Changing side chains on a minibinder for V-type proton ATPase subunit G

The target is V-type proton ATPase subunit G from Neurospora crassa.

Target sequence: MSAQKSAGIQLLLDAEREATKIVQKAREYRTKRVREARDEAKKEIEAYKAQKEAEFKKFEAEHTQGNQAAQEEANAEAEARIREIKEAGNKNREQVIKDLLHAVFTPSPEAMAAH

Starting binder sequence: SWHARVARALDRVYRFLAGYDRRLDHAERRLKRVRAEGGDPAEENFLERIIPILREQIEGVEAVLEVADAEIEKIERRAARRARGEDDDDDDDD

This is the structural model for those sequences.
């Protein structure tokens, strides 16, 4: 009474195992990247310190009667930069999310049909 | 195939997460340095505003990934039931 069910299902299960391995490796990669970034940061902090001291003294020494106008202009620039970062992130994020949900929730005819 | 499409989409998701995780780490380290050195207040304010935005990008994708993982598991359970030749139970898994 054995149909070819086990052969077809085994092929499907093998493909699902491959997908699971990819997910696991990607999660491990993310963890490793976080550790590497932390180590790089320690080195950067040590090197960056001396450079910023001179820049800070220069900016703090400067002030003018037009500080309100300069401050508003700096705030507007910061808002533009924040908006740009947000839009760039949302663009790729939305595409990545849509592709994932589409792939998972719209099985192909072969995934819906038994082998 | 479905598995090939899902695997490809998951790879893109984890590459997105790795990239944003690196940006978040760099921003957090830079903010810590600016605070420690008494750096530019405008840069400090910018970083304080950017960090939550980067976190939101990561968290939003992770939430969707959790939903996708649950659906993948449901599909795997359905495939396993069909492999055993069982009719659906009246008490289906929801």
């Amino acid at each position: 009474m054995s149909a070819q069910k086990s052969a077809g299902i085994q092929l499907l299960l093998d493909a699902e195992r491959e997908a699971t391995k990819i997910v696991q490796k990607a999660r491990e990669y993310r963890t490793k990247r976080v550790r590497e970034a932390r180590d790089e940061a320690k080195k950067e902090i040590e090197a960056y310190k001396a450079q910023k001291e001179a820049e800070f003294k220069k900016f703090e020494a400067e002030h003018t009667q037009g500080n309100q106008a300069a401050q508003e202009e700096a705030n507007a620039e910061a808002e533009a930069r924040i908006r740009e970062i947000k839009e760039a992130g949302n663009k790729n994020r939305e595409q990545v999310i849509k592709d994932l949900l589409h792939a998972v929730f719209t099985p192909s005819p072969e995934a819906m049909a038994a082998h | 195939s479905w598995h090939a499409r899902v695997a490809r989409a998951l790879d893109r998701v984890y590459r997105f997460l790795a990239g944003y995780d690196r940006r978040l780490d760099h921003a957090e380290r830079r903010l810590k340095r600016v605070r420690a050195e008494g750096g530019d207040p405008a840069e400090e304010n910018f970083l304080e505003r950017i960090i939550p935005i980067l976190r939101e990008q990561i968290e939003g994708v992770e939430a969707v990934l959790e939903v996708a993982d649950a659906e993948i598991e449901k599909i795997e359970r359905r495939a396993a039931r069909r492999a055993r030749g069982e009719d659906d139970d009246d008490d289906d898994d929801d």

All structures and binding effects described here are computed predictions, not measurements.

The first step applies R5S/R29Y to the starting design, our initial baseline. In this model, the pair appears to leave the binder no better or worse at binding the target. In the binder's first helix, Arg5 hydrogen-bonds to the backbone of target Thr106, while Arg29 has no consistent partner. Serine has much less reach than arginine, but the variant cannot be placed reliably enough to say what either new residue does. The baseline stays.

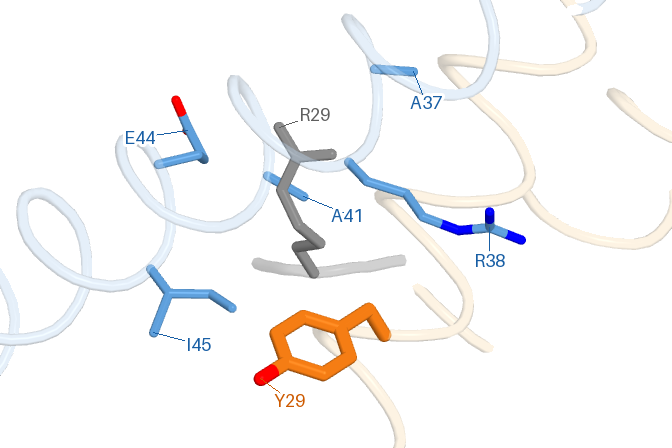
R29Y is shown near target Ala37, Arg38, Ala41, Glu44 and Ile45, with the old side chain gray, the new one orange and target residues blue. Dashes in these pictures mark polar contacts in a single prediction; some don't hold up in repeat predictions, and the text doesn't count them.

Binding with E71Q is predicted to hold. In the binder's second helix, Glu71 rests against target Val104 and Phe105, and glutamine does the same, although the binder shifts. The two side chains are similar in size, which suggests that this hydrophobic patch has no need of the negative charge. The replacement is not kept.

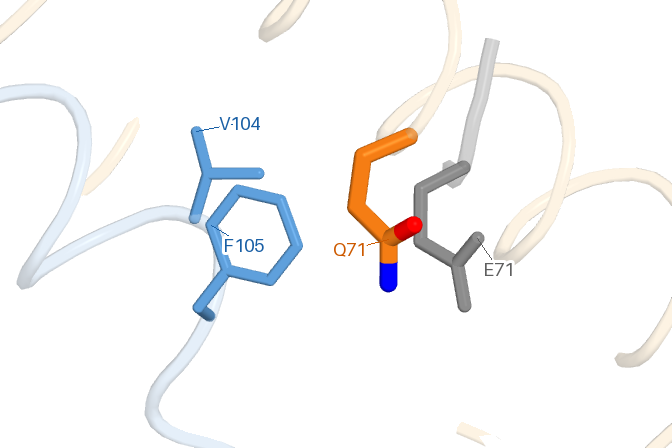
E71Q is shown beside target Val104 and Phe105.

Predicted affinity following I50T is maintained relative to the baseline. Ile50, in the binder's second helix, makes a hydrophobic contact with target Ile85. Tolerance of the smaller, more polar threonine hints that this contact is dispensable, though the variant's placement is too uncertain to confirm it. Isoleucine stays.

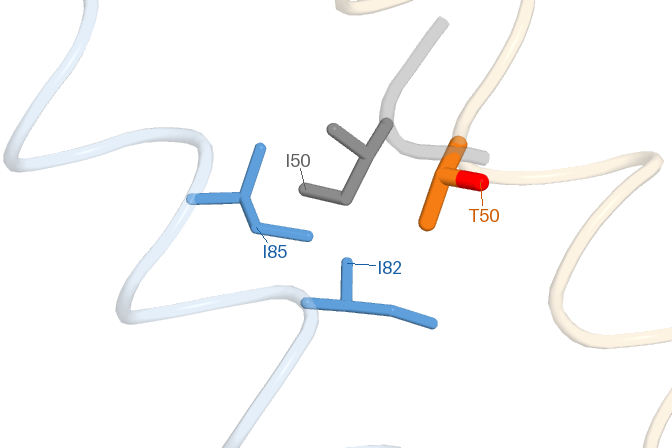
I50T is shown with target Ile82 and Ile85.

The Q57N variant outperforms the baseline in predicted binding. Gln57, midway along the binder's second helix, lies against target Gly89 and Arg93 and hydrogen-bonds to target Asn90. Asparagine, one methylene shorter, keeps only the Gly89 contact, and as the binder moves, its Ile50 leaves target Ile85. Lost contacts do not explain a gain, but a shorter amide may fit better where the target's glycine lets another helix come close. Q57N enters the baseline.

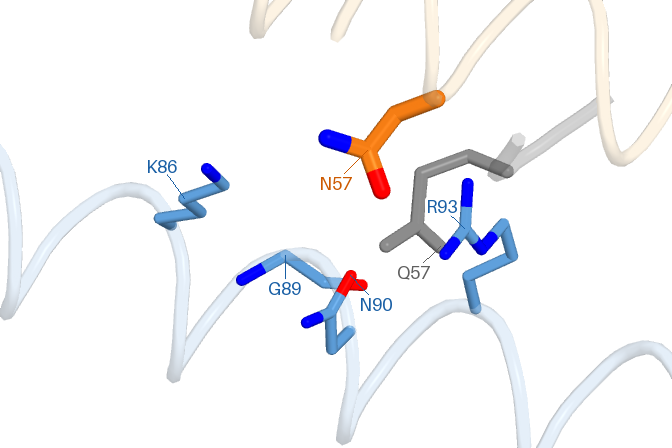
Q57N is shown with target Lys86, Gly89, Asn90 and Arg93.

Our model estimates that A42T boosts binding. Ala42, near the start of the binder's second helix, has no regular contact with the target, whereas threonine just reaches target Ala74 and Asn75. Its methyl and hydroxyl groups plausibly suit that mix of nonpolar and polar neighbors, although so light a touch is only a partial explanation. A42T is carried forward with Q57N.

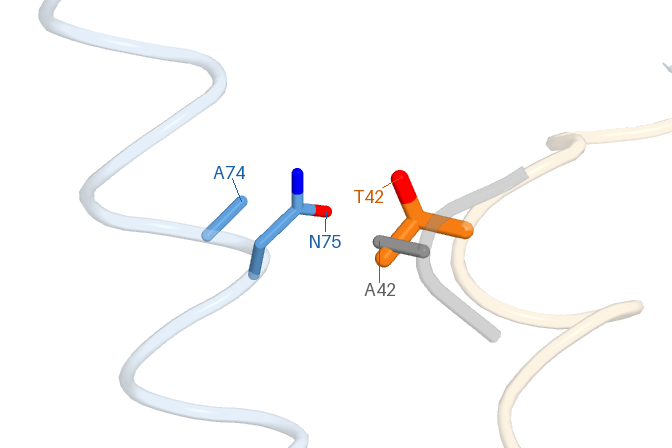
A42T is shown beside target Ala74 and Asn75.

In this model, V64W appears to make binding neither stronger nor weaker. Val64, in the binder's second helix, sits against target Ile97 and Leu101, and tryptophan meets the same residues. The binder shifts, bringing its Ala7 against target Ile22, among other new contacts. The site seems to accommodate a large ring without rewarding it, and the baseline is unchanged.

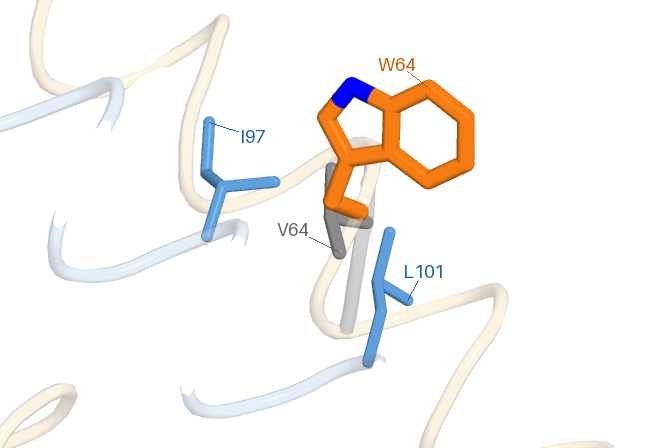
V64W is shown with target Ile97 and Leu101, the old binder overlaid on the new pose.

Binding with R12N/E62G is predicted to worsen. Arg12, in the binder's first helix, forms a salt bridge with target Asp99, while the short, neutral asparagine finds no lasting partner. In the second helix, binder Glu62 grazes target Thr31, Val34 and Arg35; glycine instead makes a backbone hydrogen bond to target Arg30. The binder also moves, separating its Phe46 from target Arg81 and its Val61 from target Ile97. Either the lost charge pair or glycine's tendency to loosen helices could be responsible. Both replacements are dropped.

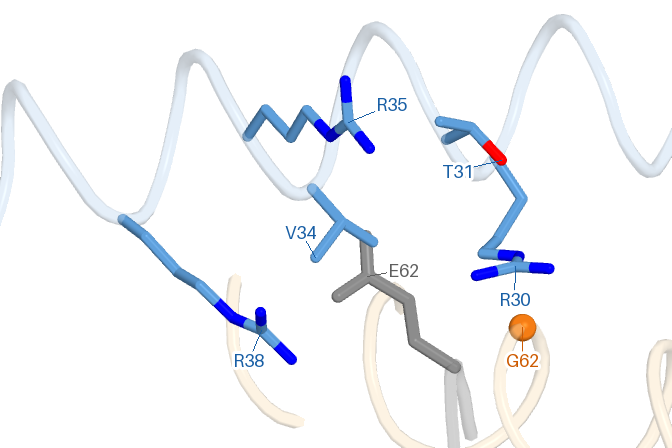
E62G is shown with target Arg30, Thr31, Val34, Arg35 and Arg38.

Following E56D, computed affinity decreases relative to the baseline. Both acids, at this position in the binder's second helix, only brush target Arg93, so the local contacts do not explain the loss. The binder shifts, with its Trp2 reaching target Glu16 and its His3 reaching target Leu12. Aspartate's poorer fit to helical structure is one possible cause of the decline. Glu56 stays.

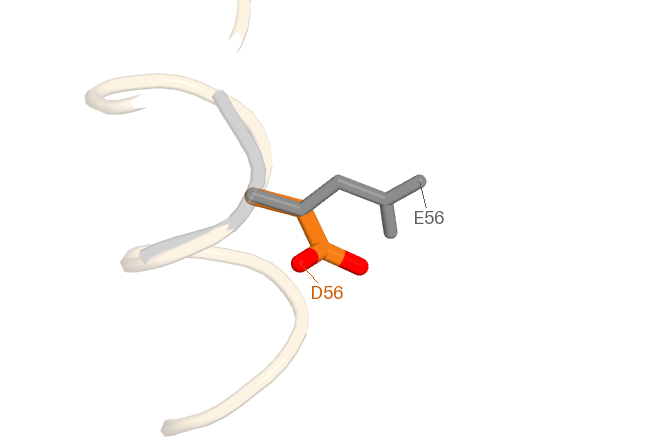
E56D is shown with the old binder overlaid on the new pose and no target residue near enough to draw.

The F16Y/E66G variant falls far below the baseline in predicted binding. Phe16, in the binder's first helix, nestles against target Asn92, Arg93 and Val96. Tyrosine keeps these neighbors and adds a hydrogen bond to the backbone of target Gly89 in a shifted complex. Binder position 66 has no stable target contact before or after. Burying a hydroxyl may cost more than its bond repays, or glycine may weaken the second helix; this step cannot separate the two. Neither is kept.

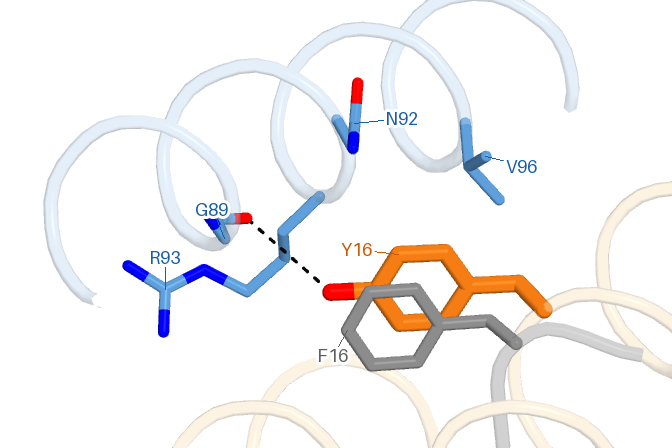
F16Y is shown among target Gly89, Asn92, Arg93 and Val96.

Our model estimates that H3Y/L31F diminishes binding. In the baseline, neither of these first-helix residues consistently engages the target. Afterward, binder Tyr3 lies against target Ala15 and Ala19, and binder Phe31 against target Ile45, Tyr48 and Lys49. These look like reasonable partners for aromatic rings and leave the loss unexplained: added contact need not improve a design. The pair is discarded.

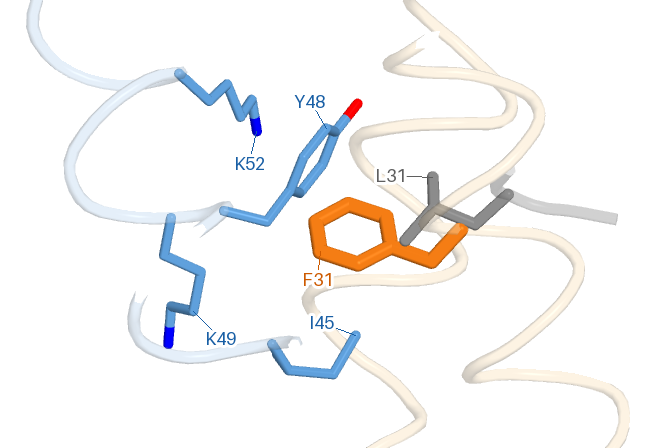
L31F is shown with target Ile45, Tyr48, Lys49 and Lys52.

In this model, R12K appears to leave binding where it was. Lysine preserves the salt bridge from binder Arg12 to target Asp99, even as the binder shifts. Either long, positive side chain seems able to serve this acid, and the baseline retains arginine.

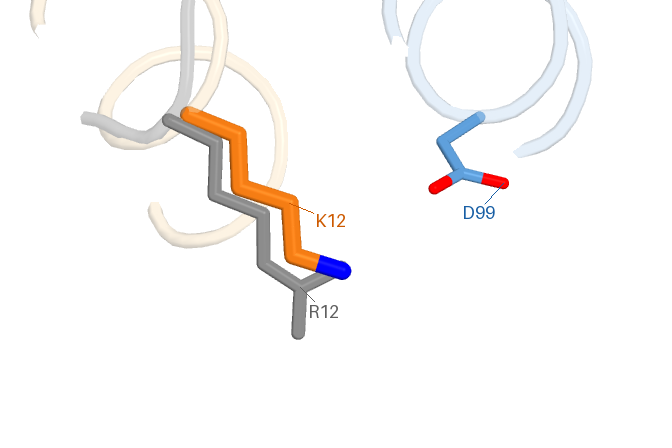
R12K is shown with target Asp99, the old binder overlaid on the new pose.

Binding with Y20M/E62W is expected to worsen sharply. Binder Tyr20, in the first helix, skims target Ala88, Gly89 and Asn92, and binder Glu62 skims target Thr31, Val34 and Arg35. The variant has no trustworthy placement, so its contacts cannot be read. Putting a bulky ring in place of an acid near a target arginine could be unfavorable, but the methionine may also contribute. Both are set aside.

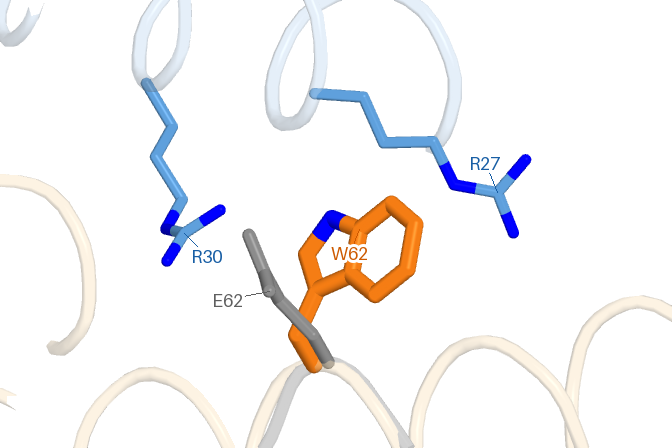
E62W is shown with target Arg27 and Arg30, the old binder overlaid on the new pose.

Modelled affinity following D25A stays level with the baseline. Asp25, in the binder's first helix, has no persistent partner, and alanine makes only a glancing contact with target Ala37 in a shifted complex. The position seems peripheral, and the replacement is not adopted.

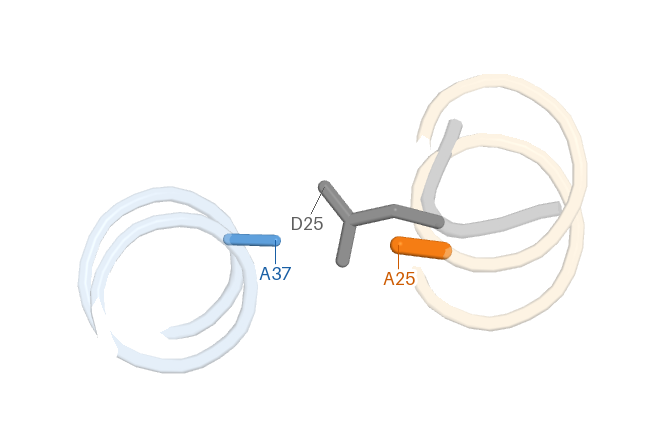
D25A is shown near target Ala37, the old binder overlaid on the new pose.

The Y14D/Y20Q variant parallels the baseline in predicted binding. In the first helix, binder Tyr14 leans on target Arg27 and binder Tyr20 lightly touches the target around Gly89; neither new residue holds a contact. The binder moves, and its Thr42 gains a hydrogen bond to target Gln71, while its Asn57 and Val61 lose target Gly89 and Arg93, respectively. Neither ring seems essential, though gains and losses may cancel. The baseline stands.

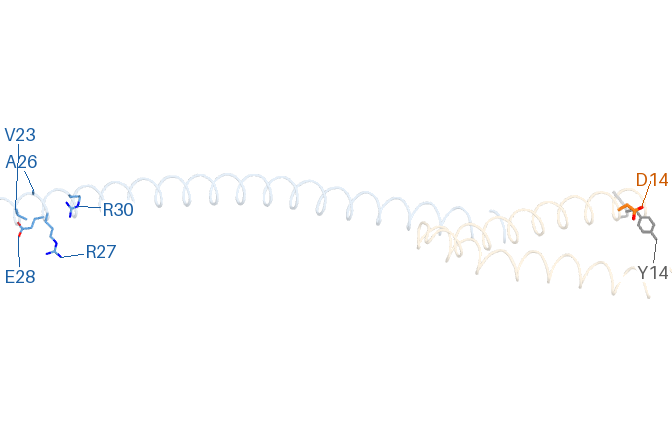
Y14D is shown with target Val23, Ala26, Arg27, Glu28 and Arg30.

Our model estimates that Y14D alone leaves binding about the same. The binder trades tyrosine's contact with target Arg27 for an aspartate that lies against target Arg30 and forms a salt bridge with it. An acid suits this arginine-bearing stretch, but apparently no better than the ring, so Tyr14 remains.

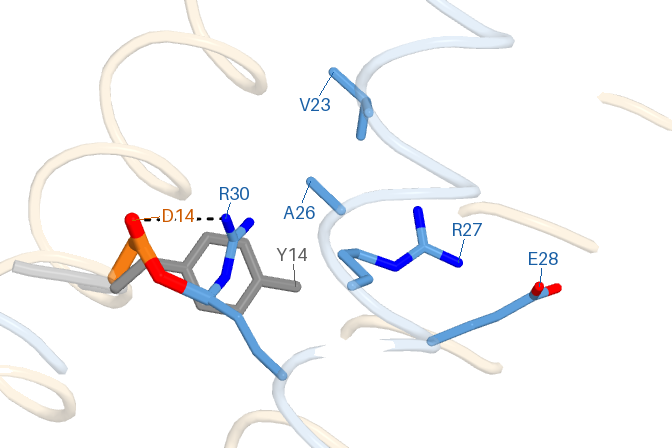
Y14D is shown near target Arg27, Arg30 and their neighbors.

In this model, V64A/I75V appears to leave the binder slightly better at binding the target. Both replacements trim side chains on the second helix. Binder Ala64 keeps valine's contact with target Ile97 but gives up target Leu101, and binder Val75 loses isoleucine's faint touch on target Val104. As the binder resettles, its Val67 meets target Leu101 and Phe105, and its Thr42 hydrogen-bonds to target Gln71. Less bulk may let the helix seat more comfortably, though neither replacement can be credited alone. Both join the baseline.

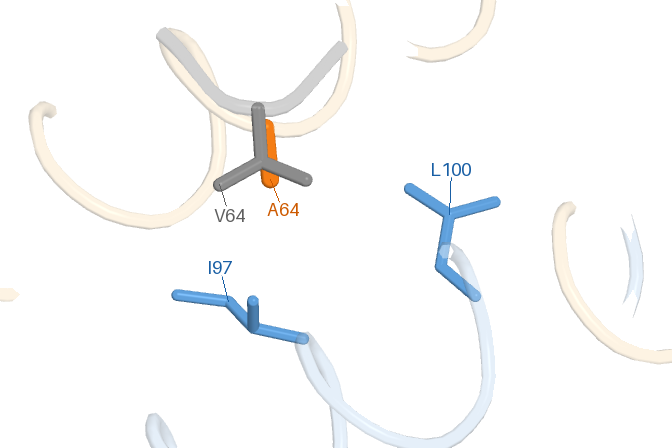
V64A is shown with target Ile97 and Leu100, the old binder overlaid on the new pose.

Binding with N57Q, which restores the original residue, is predicted to worsen. Binder Asn57 now contacts target Gly89 and Arg93; glutamine keeps both and regains the hydrogen bond to target Asn90. Contacts also appear along the first helix, but binder Phe16 loses target Val96, binder Phe46 loses target Ile85, and binder Thr42 loses its hydrogen bond to target Asn75. Together with the earlier Q57N step, this suggests that the longer amide makes its bond at the expense of the wider fit. Asn57 stays.

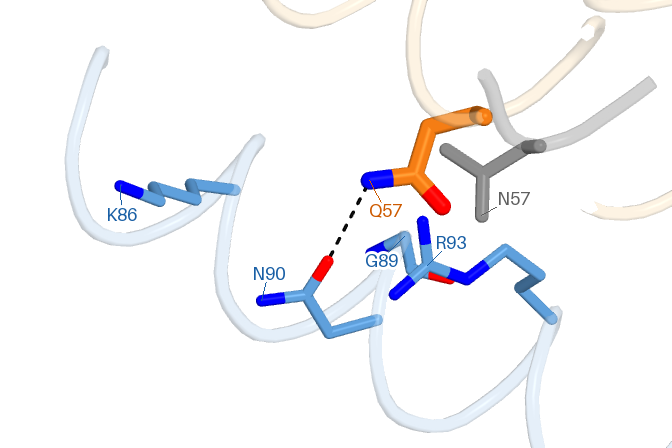
N57Q is shown with target Lys86, Gly89, Asn90 and Arg93.

Predicted affinity following Y14N is maintained. In this baseline, binder Tyr14 rests on target Ala26 and Arg30, whereas asparagine hydrogen-bonds to the backbone of target Ala26 and touches target Tyr29. As with aspartate, one set of contacts seems to substitute for another, and the replacement is not kept.

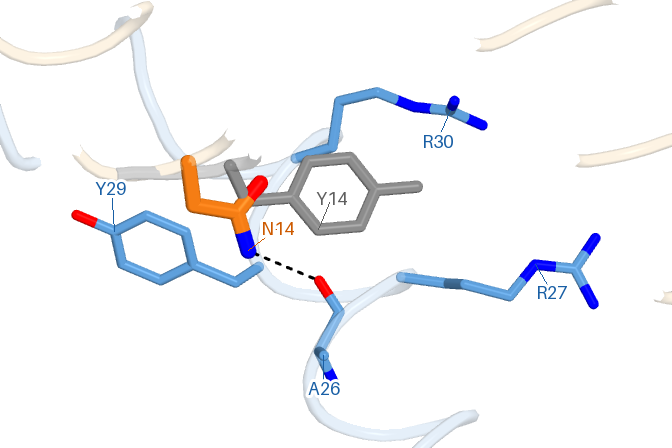
Y14N is shown with target Ala26, Arg27, Tyr29 and Arg30.

The best design overall is A42T/Q57N/V64A/I75V. It is predicted to bind far better than the start, with moderate confidence in the modelled interface.

Final binder sequence: SWHARVARALDRVYRFLAGYDRRLDHAERRLKRVRAEGGDPTEENFLERIIPILRENIEGVEAALEVADAEIEKVERRAARRARGEDDDDDDDD

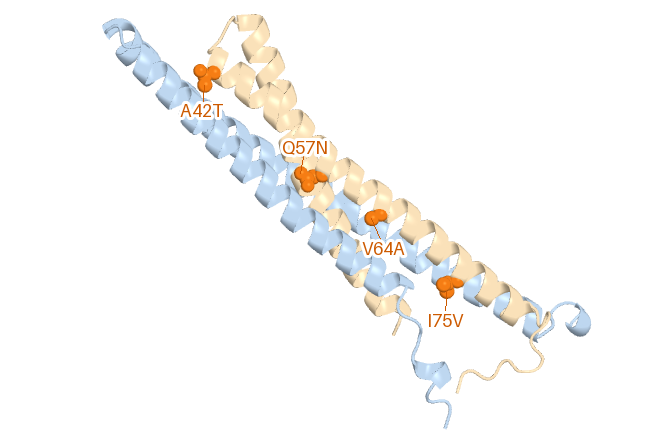
The whole final complex is shown with the target pale blue, the binder pale orange and side chains that differ from the start as orange spheres.

For this target, the predictions favor a nonpolar binder face along the helix bearing target Val96, Ile97, Leu100, Leu101, Val104 and Phe105. Binder Val6, Ala9, Leu10, Val13 and Phe16 supply it from the first helix, and Val61, Ala64, Val67, Ala68 and Ile72 from the second. Farther along, binder Phe46 covers target Ile82 and Ile85, and binder Arg49 pairs with target Glu79. Most of these roles are inferred from contacts alone.

The clearest predicted preferences are for a short amide at binder position 57, opposite target Gly89, and for threonine over alanine at binder position 42, near target Gln71 and Asn75. Smaller hydrophobic residues at binder positions 64 and 75 help slightly as a pair. Binder position 12 accepts arginine or lysine, 71 accepts glutamate or glutamine, and 14 accepts a ring, an acid or an amide.

The predictions disfavor glutamine at binder position 57, aspartate at 56 and the added aromatic bulk of H3Y/L31F. They also disfavor the pairs that put glycine in the binder's second helix or replace its Glu62, though no step isolates those changes. Throughout, they seem to reward the overall fit of the helices more than any one added hydrogen bond or contact.